# Reading an antibody interface on a chagasin domain

How does an antibody grip a surface that offers little charge? This site, on the proteinase inhibitor I42 chagasin domain-containing protein from a Chloroflexota bacterium, combines strands bearing threonines and nonpolar side chains with loops rich in proline, alanine and glycine. A binder must cover greasy patches without stranding the polar groups between them.

Target sequence: MATTPTAGFDVVITDTDRAVTVKSGQRIELVLHAKPGMSDWSGVNVDDYTVLRAVPTGIMAARGVTIAGYEAARPGTATIRATATPNCSPGAACPAFAMIFEVQVTVV

Starting antibody Fv: VH: QVQLQESGPGLVKPSETLSLTCSVSGGSLGYKNWTWIRQPPGKGLEWVGYILLIRIKRYNPSLKSRITISVAPSKNHFSLELTSMTAADTAVYYCARQDLSLNTGLDYWGQGTLVTVSS VL: DIVMTQSPVSLPVTPGEPASISCNSSQSLLNMFGENRLDWYLQKPGQSPKLMIYLGSKRYFGVPDRFSGSGSGTDFTLKISRVEAEDVGVYYCMQSVQTPLTFGPGTRVDIK

Backbone model:
């Protein structure tokens, strides 16, 4: 289930992935689930959009789930990143950290 | 190599606003915790506040109404403003960085700049 | 606020001898991922603090292996197996488990 892409995508990347290899032309679905006590994953970006081109997913993300789509547009390497922070009430003592999701995508 | 350097006035009049800038070279501002620490002469270290992921600000409650921390991404700077300065605010002010991807502590520090509050 | 304490306040040392510095916190420094959010910094005379140990026991890049950190929860120790003259300065522990971030008062290490 966690490895089955939505229709229209060839590959699923989840929060346990750190490095993946895909073929040029494949479509990638990123699916990130919020960790307990943490915000939804946000600030999703790619360091080289010429390697991984953003594509629409056609799906409204549910609360606690962050979804993004990409196409492997040219051979090379790109890194997808996202961030999550602790859920804190305004003015309350708050854990002093953030979680960084990173996955290196190699396109062949 | 990453380098941090504080800049700003060394002398501030009572009740005026301190404005400090930390210039960052050899790296980008993203995916970091950018922190201000101060040290009164001959005393220990006190956390002033930080900006995390260039957007999330946390300030020391003892100072919070007087602090503004901001970033200028186009110049690779982050800044501290501290209003209503008093003699108690005389200190060496440091900027420092935490790498959130590597989950380190404050691994790079500026050299520090002394700010004296006097008439 | 989490209160950090350190002992001793001053630690005169002979080069080549071991040294040990304690840090205690008023609350556990374990976060929800089981990490001890405790750092050790060295401030040499006239210099900025430098990161030595993070997450309680991890040596920062470039820190000699004569430095080691141990402990968990509220009690932490920094050890220097064989003190060198360049190790002189004030050692601070700092917690980052919650804001405000707080430092210990420091332990001054000097050559006898």
């Amino acid at each position: 289930m966690a490895t089955t892409p939505t229709a229209g995508f060839d590959v699923v990347i989840t929060d346990t992935d750190r490095a993946v290899t895909v073929k040029s032309g494949q479509r990638i679905e990123l699916v990130l689930h919020a960790k307990p006590g943490m915000s939804d994953w946000s600030g999703v970006n790619v360091d080289d959009y010429t390697v991984l081109r953003a594509v629409p997913t056609g799906i409204m993300a549910a609360r606690g789930v962050t979804i993004a789509g990409y196409e492997a547009a040219r051979p090379g390497t790109a890194t997808i990143r996202a961030t999550a922070t602790p859920n804190c009430s305004p003015g309350a003592a708050c854990p002093a950290f953030a979680m960084i999701f990173e996955v290196q995508v190699t396109v062949v | 190599q990453v380098q941090l350097q504080e800049s700003g006035p060394g002398l501030v009049k009572p009740s005026e606003t301190l404005s400090l800038t930390c210039s960052v070279s050899g790296g980008s501002l993203g995916y970091k915790n950018w922190t201000w620490i101060r040290q009164p002469p001959g005393k220990g270290l006190e956390w002033v506040g930080y900006i995390l992921l260039i957007r999330i600000k946390r300030y020391n409650p003892s100072l919070k109404s007087r602090i503004t921390i901001s970033v200028a991404p186009s110049k690779n700077h982050f800044s501290l403003e501290l209003t209503s300065m008093t003699a108690a605010d005389t200190a060496v002010y440091y900027c420092a960085r935490q790498d959130l991807s590597l989950n380190t502590g404050l691994d790079y520090w500026g050299q520090g700049t002394l700010v004296t509050v006097s008439s | 606020d989490i209160v950090m304490t350190q002992s001793p306040v001053s630690l005169p040392v002979t080069p080549g001898e071991p040294a040990s510095i304690s840090c205690n916190s008023s609350q556990s420094l374990l976060n929800m991922f089981g990490e001890n959010r405790l750092d050790w910094y060295l401030q040499k005379p006239g210099q900025s603090p430098k990161l030595m140990i993070y997450l309680g026991s991890k040596r920062y890049f470039g820190v000699p292996d004569r430095f080691s950190g141990s402990g968990s929860g509220t009690d932490f120790t920094l050890k220097i197996s064989r003190v060198e003259a360049e190790d002189v300065g004030v050692y601070y522990c700092m917690q980052s488990v919650q804001t405000p971030l707080t430092f210990g008062p420091g332990t001054r290490v000097d050559i006898k």

Residues are numbered sequentially along each chain, not by an antibody convention. All structures and binding effects described here are computed, and none is a laboratory measurement. Each design is made from, and compared with, the best so far, called the reference.

## The heavy-chain loops and their light-chain neighbours

What happens when heavy-chain R58I puts a branched hydrocarbon in CDR-H2?

Prediction: The design underperforms the reference by a wide margin in silico. Arg58 only grazes target Cys88 and Cys94, yet with isoleucine the antibody cannot be placed reliably. Such light contact does not explain the loss, though arginine's reach or charge may matter.

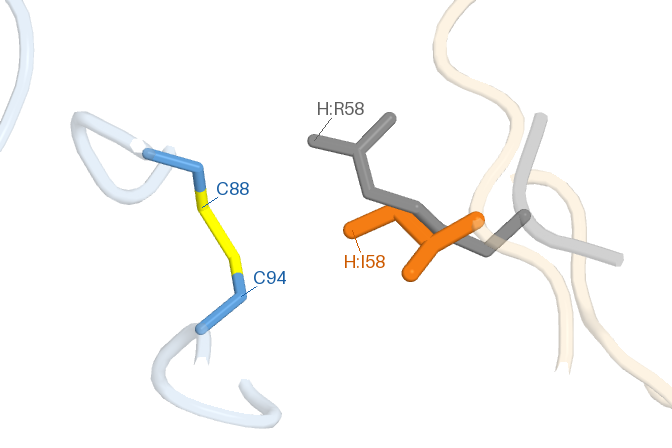
Heavy-chain R58I beside target Cys88 and Cys94, with the old side chain gray, the new one orange and target residues blue. These views use one predicted model apiece and draw its polar contacts as dashes; the text follows the consensus of the predictions, so the two can differ.

What about heavy-chain Y31Q in CDR-H1 together with light-chain R37L in CDR-L1?

Prediction: The pair is predicted to be very harmful. Tyr31 hydrogen-bonds to target Asn45 and rests against Arg81, Thr83 and Ile100, while light-chain Arg37 brushes target Ala96 and Phe97. The new contacts are uncertain, and this design cannot separate the loss of a ring from the loss of a charge.

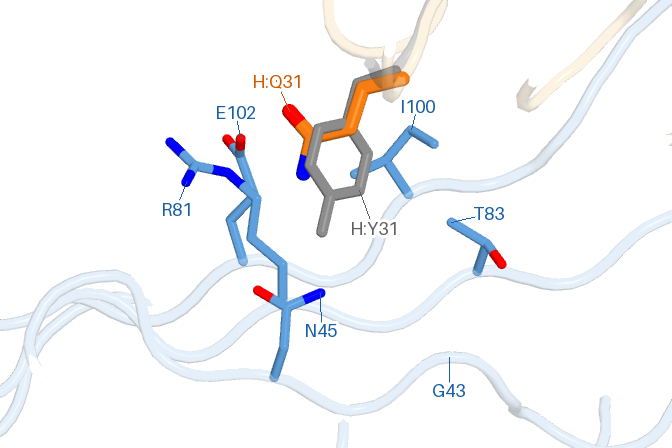
Heavy-chain Y31Q, overlaid on the reference pose, near target Asn45, Arg81, Thr83 and Ile100.

How does an amide fare in CDR-H2, with heavy-chain L53Q?

Prediction: It underperforms badly in silico. Leu53 lies against target Thr83 and Ala98, whereas the glutamine design has no dependable binding geometry. Both target residues offer methyl groups, which probably suit a hydrocarbon better than an amide seeking hydrogen bonds.

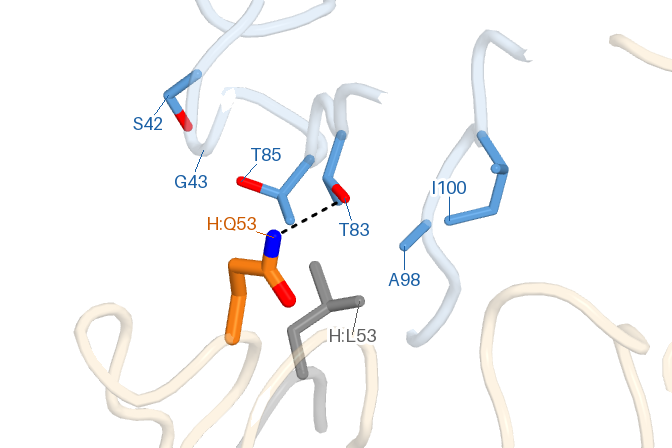
Heavy-chain L53Q among target Thr83, Thr85, Ala98 and Ile100.

Does a broad aromatic ring suit the position beside the cysteines, as in heavy-chain R58W?

Prediction: This change is predicted to be strongly harmful. Arginine's faint contact with target Cys88 and Cys94 gives way to an unresolved complex. With isoleucine and tryptophan both disfavored, the position seems to prefer a flexible, charged side chain to hydrophobic bulk.

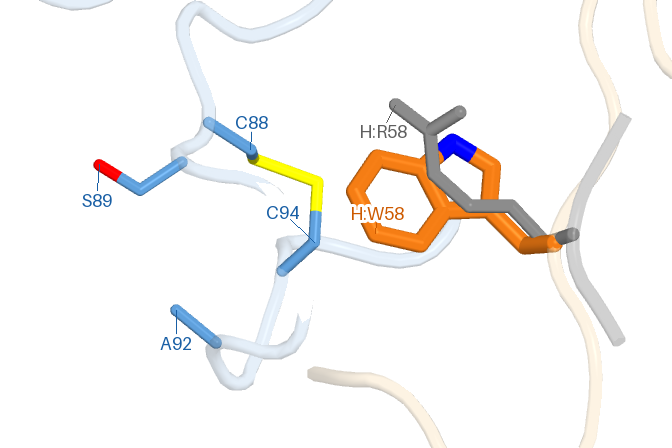
Heavy-chain R58W with target Cys88, Ser89, Ala92 and Cys94.

## CDR-L3 and the contacts along the strands

Suppose CDR-L3 takes two valines, light-chain Q98V and T99V. What follows?

Prediction: The design underperforms in silico. Light-chain Gln98 sits against target Ala93, and Thr99 hydrogen-bonds to the backbone of target Cys94 through both its backbone and its side chain. No reliable pose emerges for the valines. Valine has threonine's shape without its hydroxyl, a plausible cost, but neither change is tested alone.

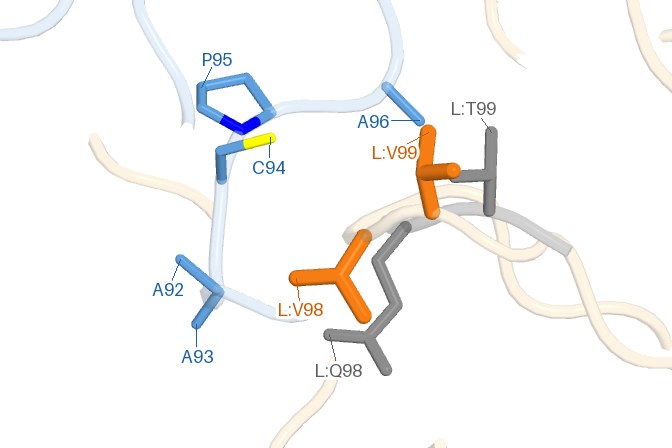
Light-chain Q98V and T99V along target Ala92 through Ala96.

And if heavy-chain S101V in CDR-H3 accompanies light-chain T99Y?

Prediction: Together they are predicted to be very harmful. Ser101 skims target Ile100 and Glu102, and light-chain Thr99 holds the backbone of target Cys94. The altered antibody has no clear placement. Tyrosine carries its hydroxyl much farther out, probably too far for the same bond, although the valine could also contribute.

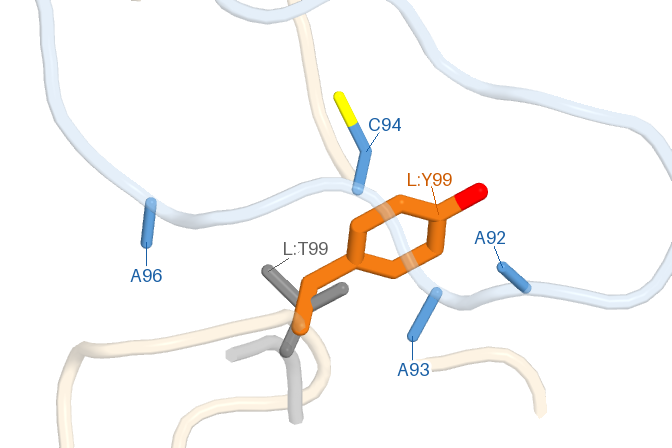
Light-chain T99Y near target Ala92, Ala93, Cys94 and Ala96.

What does an amide close to leucine's size do, in heavy-chain L53N?

Prediction: In silico, it greatly underperforms the reference. Leucine's packing against target Thr83 and Ala98 has no trustworthy counterpart in the new model. Since asparagine and glutamine fare alike, polarity is a likelier cause than length.

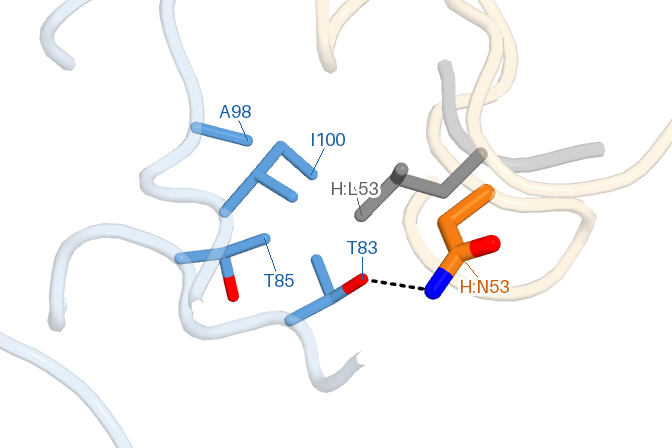
Heavy-chain L53N facing target Thr83, Thr85, Ala98 and Ile100.

How does CDR-H3 respond to the smaller side chain of heavy-chain L100S?

Prediction: The change is predicted to be severely harmful. Heavy-chain Leu100 covers target Ala98 and Ile100, and with serine the docking is uncertain. A short, polar side chain presumably leaves that nonpolar patch poorly covered.

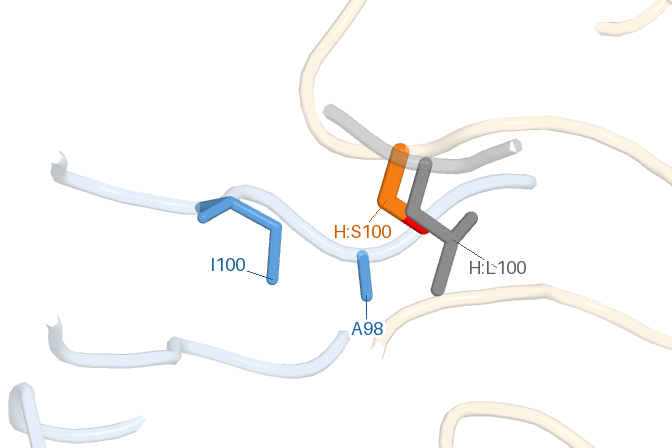
Heavy-chain L100S beside target Ala98 and Ile100.

What comes of a proline in CDR-L3, light-chain S96P?

Prediction: The design underperforms heavily in silico. Ser96 makes only glancing contact with target Ala96, and the proline's contacts cannot be assigned. Proline removes a backbone NH and restricts the chain, so it may reshape the loop that also carries light-chain Thr99.

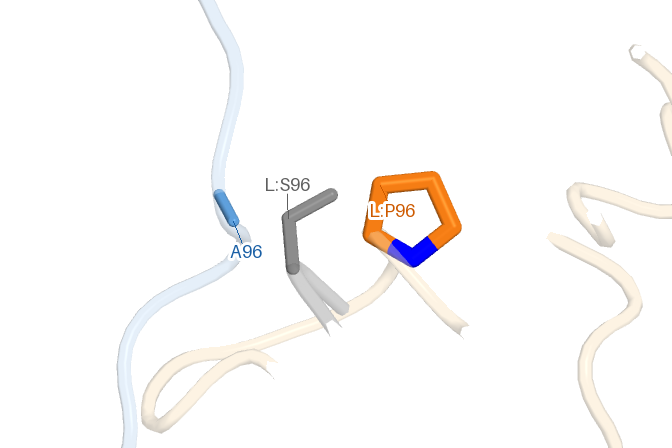
Light-chain S96P next to target Ala96.

What is the effect of removing a CDR-H2 charge with heavy-chain R55L?

Prediction: It is predicted to be harmful. Arg55 just reaches target Ser42 and Thr83, while the leucine design settles into no convincing pose. These hydroxyl-bearing neighbours may favor a polar partner, but the contacts are too slight to establish a reason.

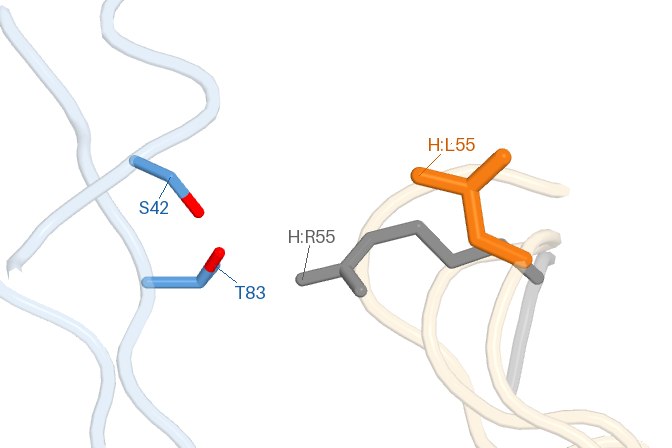
Heavy-chain R55L near target Ser42 and Thr83.

## CDR-H1, CDR-H3 and the surface around target Ile100

How does heavy-chain Y31Q behave on its own?

Prediction: It underperforms by a large margin in silico. Tyrosine supplies a hydrogen bond to target Asn45 and a flat face for Arg81, Thr83 and Ile100. Glutamine, which yields no reliable complex, could in principle supply the bond but hardly the face. This change is thus damaging without light-chain R37L, whose own effect remains unknown.

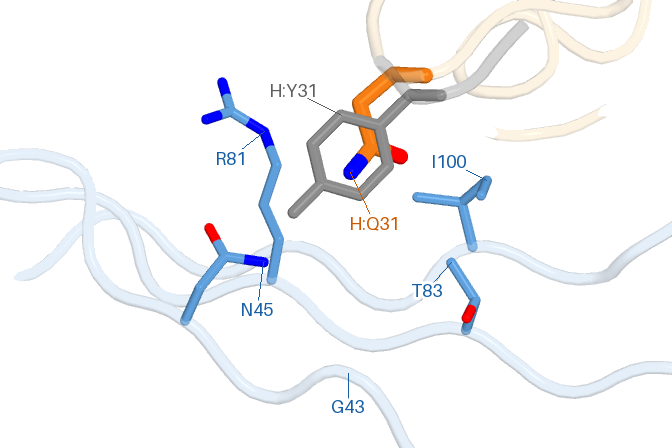
Heavy-chain Y31Q among target Gly43, Asn45, Arg81, Thr83 and Ile100.

What do two aromatic rings bring, with heavy-chain L100Y and light-chain Q98W?

Prediction: The combination is predicted to be highly harmful. In the reference, heavy-chain Leu100 meets target Ala98 and Ile100, and light-chain Gln98 meets target Ala93. Where the rings would sit is unclear. Either might crowd the interface, and the blame cannot be divided.

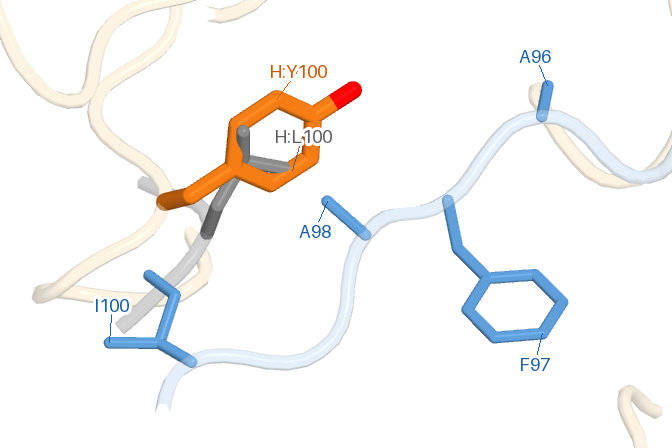
Heavy-chain L100Y with target Ala96, Phe97, Ala98 and Ile100.

What of two conservative changes, heavy-chain Y31F and light-chain M32I?

Prediction: This design underperforms sharply in silico. Phenylalanine keeps the ring of Tyr31 but lacks the hydroxyl that probably bonds to target Asn45. Isoleucine adds branching where light-chain Met32 lies against target Gly37. With no dependable pose and no separate test, either change could be responsible.

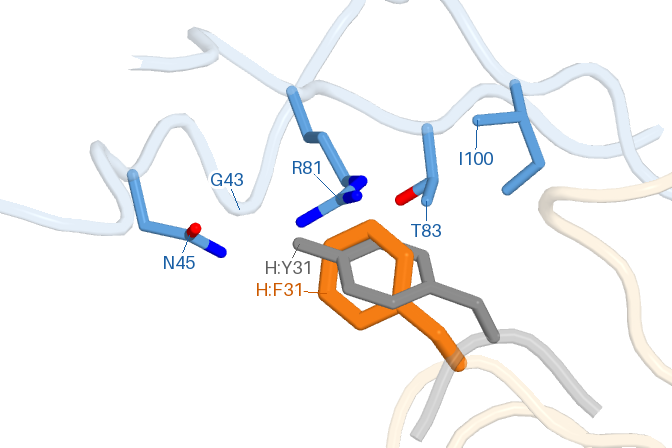
Heavy-chain Y31F near target Asn45, Arg81, Thr83 and Ile100.

## Around target Phe97

What happens when light-chain N31D adds a negative charge to CDR-L1?

Prediction: The design outperforms the reference in silico and takes its place. Asn31 has no steady target contact, while Asp31 lightly touches target Phe97. Nearby, light-chain Met32 and Arg37 now press against that ring, and light-chain Phe33 gains contact with target Lys35. Aspartate is an unlikely partner for a phenyl ring, so it may act indirectly by positioning its own loop.

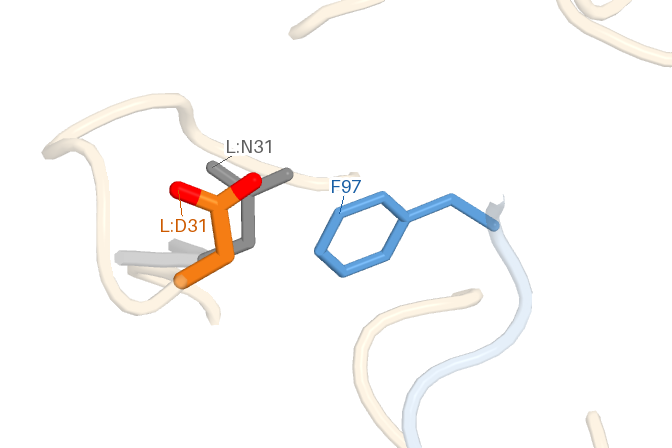
Light-chain N31D beside target Phe97.

With light-chain Asp31 carried forward, how does heavy-chain L52M fare in CDR-H2?

Prediction: It is predicted to be helpful, and this design becomes the reference. Methionine lies against target Phe97, as leucine does. Elsewhere, heavy-chain Gln98 gains a hydrogen bond to the backbone of target Ala96, and light-chain Asp31 settles against target Phe97, while heavy-chain Leu53 loses its packing with target Ala98. An unbranched, flexible side chain may let the surrounding loops seat differently.

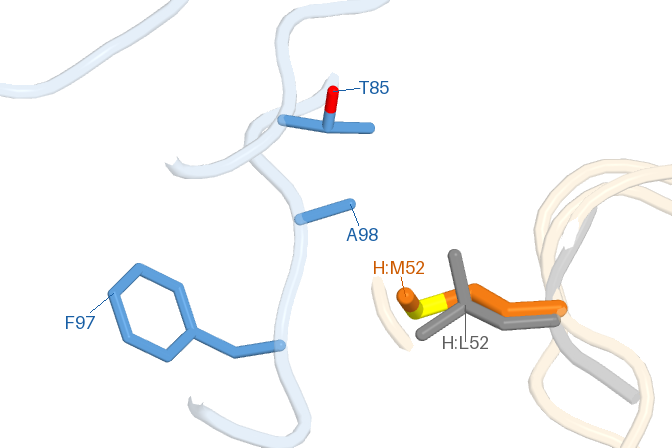
Heavy-chain L52M with target Thr85, Phe97 and Ala98.

What follows from heavy-chain N103D and light-chain V97T, which alter polarity while keeping shape?

Prediction: The pair outperforms the reference in silico, and both changes are kept. Heavy-chain residue 103 grazes target Phe97 before and after, just as light-chain residue 97 grazes target Cys94 and Pro95. Light-chain Asp31 no longer packs against target Phe97. These contacts do not explain the gain, and neither change can claim it alone.

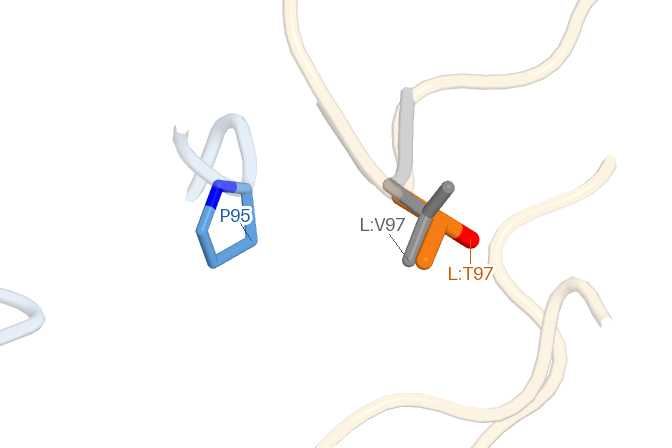
Light-chain V97T next to target Pro95.

How does an indole ring suit CDR-H3, with heavy-chain L100W?

Prediction: The change is predicted to be very harmful, so the reference stands. Leu100 here nestles against target Phe97, Ala98 and Ile100, whereas tryptophan leaves the complex ill defined. Taken with serine and, less directly, tyrosine, this suggests a space suited to a medium-sized aliphatic side chain.

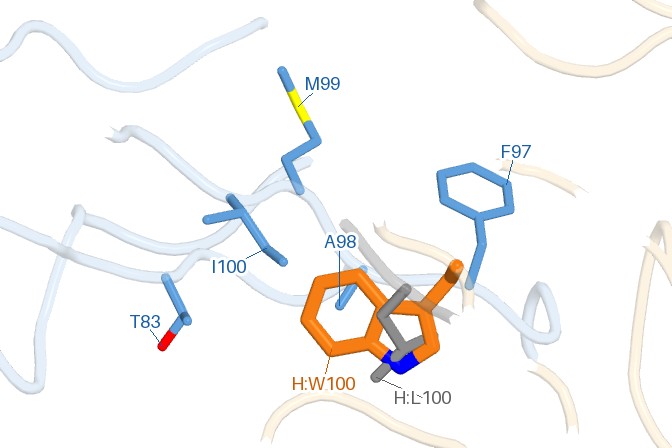
Heavy-chain L100W among target Thr83, Phe97, Ala98, Met99 and Ile100.

## The interface as a whole

The best design carries heavy-chain L52M and N103D with light-chain N31D and V97T. It far outperforms the starting antibody in silico, and its interface is predicted with confidence.

Final sequence: VH: QVQLQESGPGLVKPSETLSLTCSVSGGSLGYKNWTWIRQPPGKGLEWVGYIMLIRIKRYNPSLKSRITISVAPSKNHFSLELTSMTAADTAVYYCARQDLSLDTGLDYWGQGTLVTVSS VL: DIVMTQSPVSLPVTPGEPASISCNSSQSLLDMFGENRLDWYLQKPGQSPKLMIYLGSKRYFGVPDRFSGSGSGTDFTLKISRVEAEDVGVYYCMQSTQTPLTFGPGTRVDIK

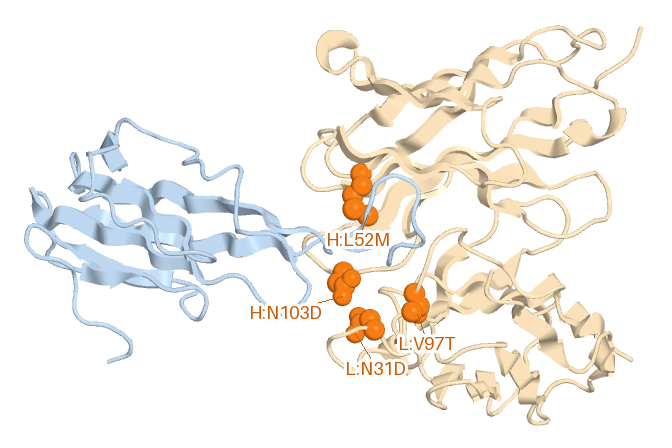
The final complex, with the target pale blue, the antibody pale orange and the side chains that differ from the start as orange spheres.

So what does this target want from a binder? The predictions favor packing around target Phe97, supplied by heavy-chain Met52 and Leu100 and light-chain Met32, Phe33 and Arg37. Along the strands, they favor heavy-chain Tyr31, which combines a ring with a hydrogen bond, and medium-sized nonpolar side chains at heavy-chain positions 53 and 100.

The target's loop is held largely through its backbone. In the final model, heavy-chain Arg58 hydrogen-bonds to target Ala92, light-chain Thr99 to target Cys94, and both heavy-chain Gln98 and light-chain Ser96 to target Ala96. At the margins, the predictions favor polar changes that preserve shape: light-chain Asp31, and heavy-chain Asp103 paired with light-chain Thr97.

On the heavy chain, they argue against glutamine at 31, amides at 53, hydrophobic replacements for Arg55 or Arg58, and much smaller or larger residues at 100. On the light chain, they disfavor proline at 96 and, on the evidence of paired changes only, replacing Gln98 or Thr99 with nonpolar or aromatic side chains.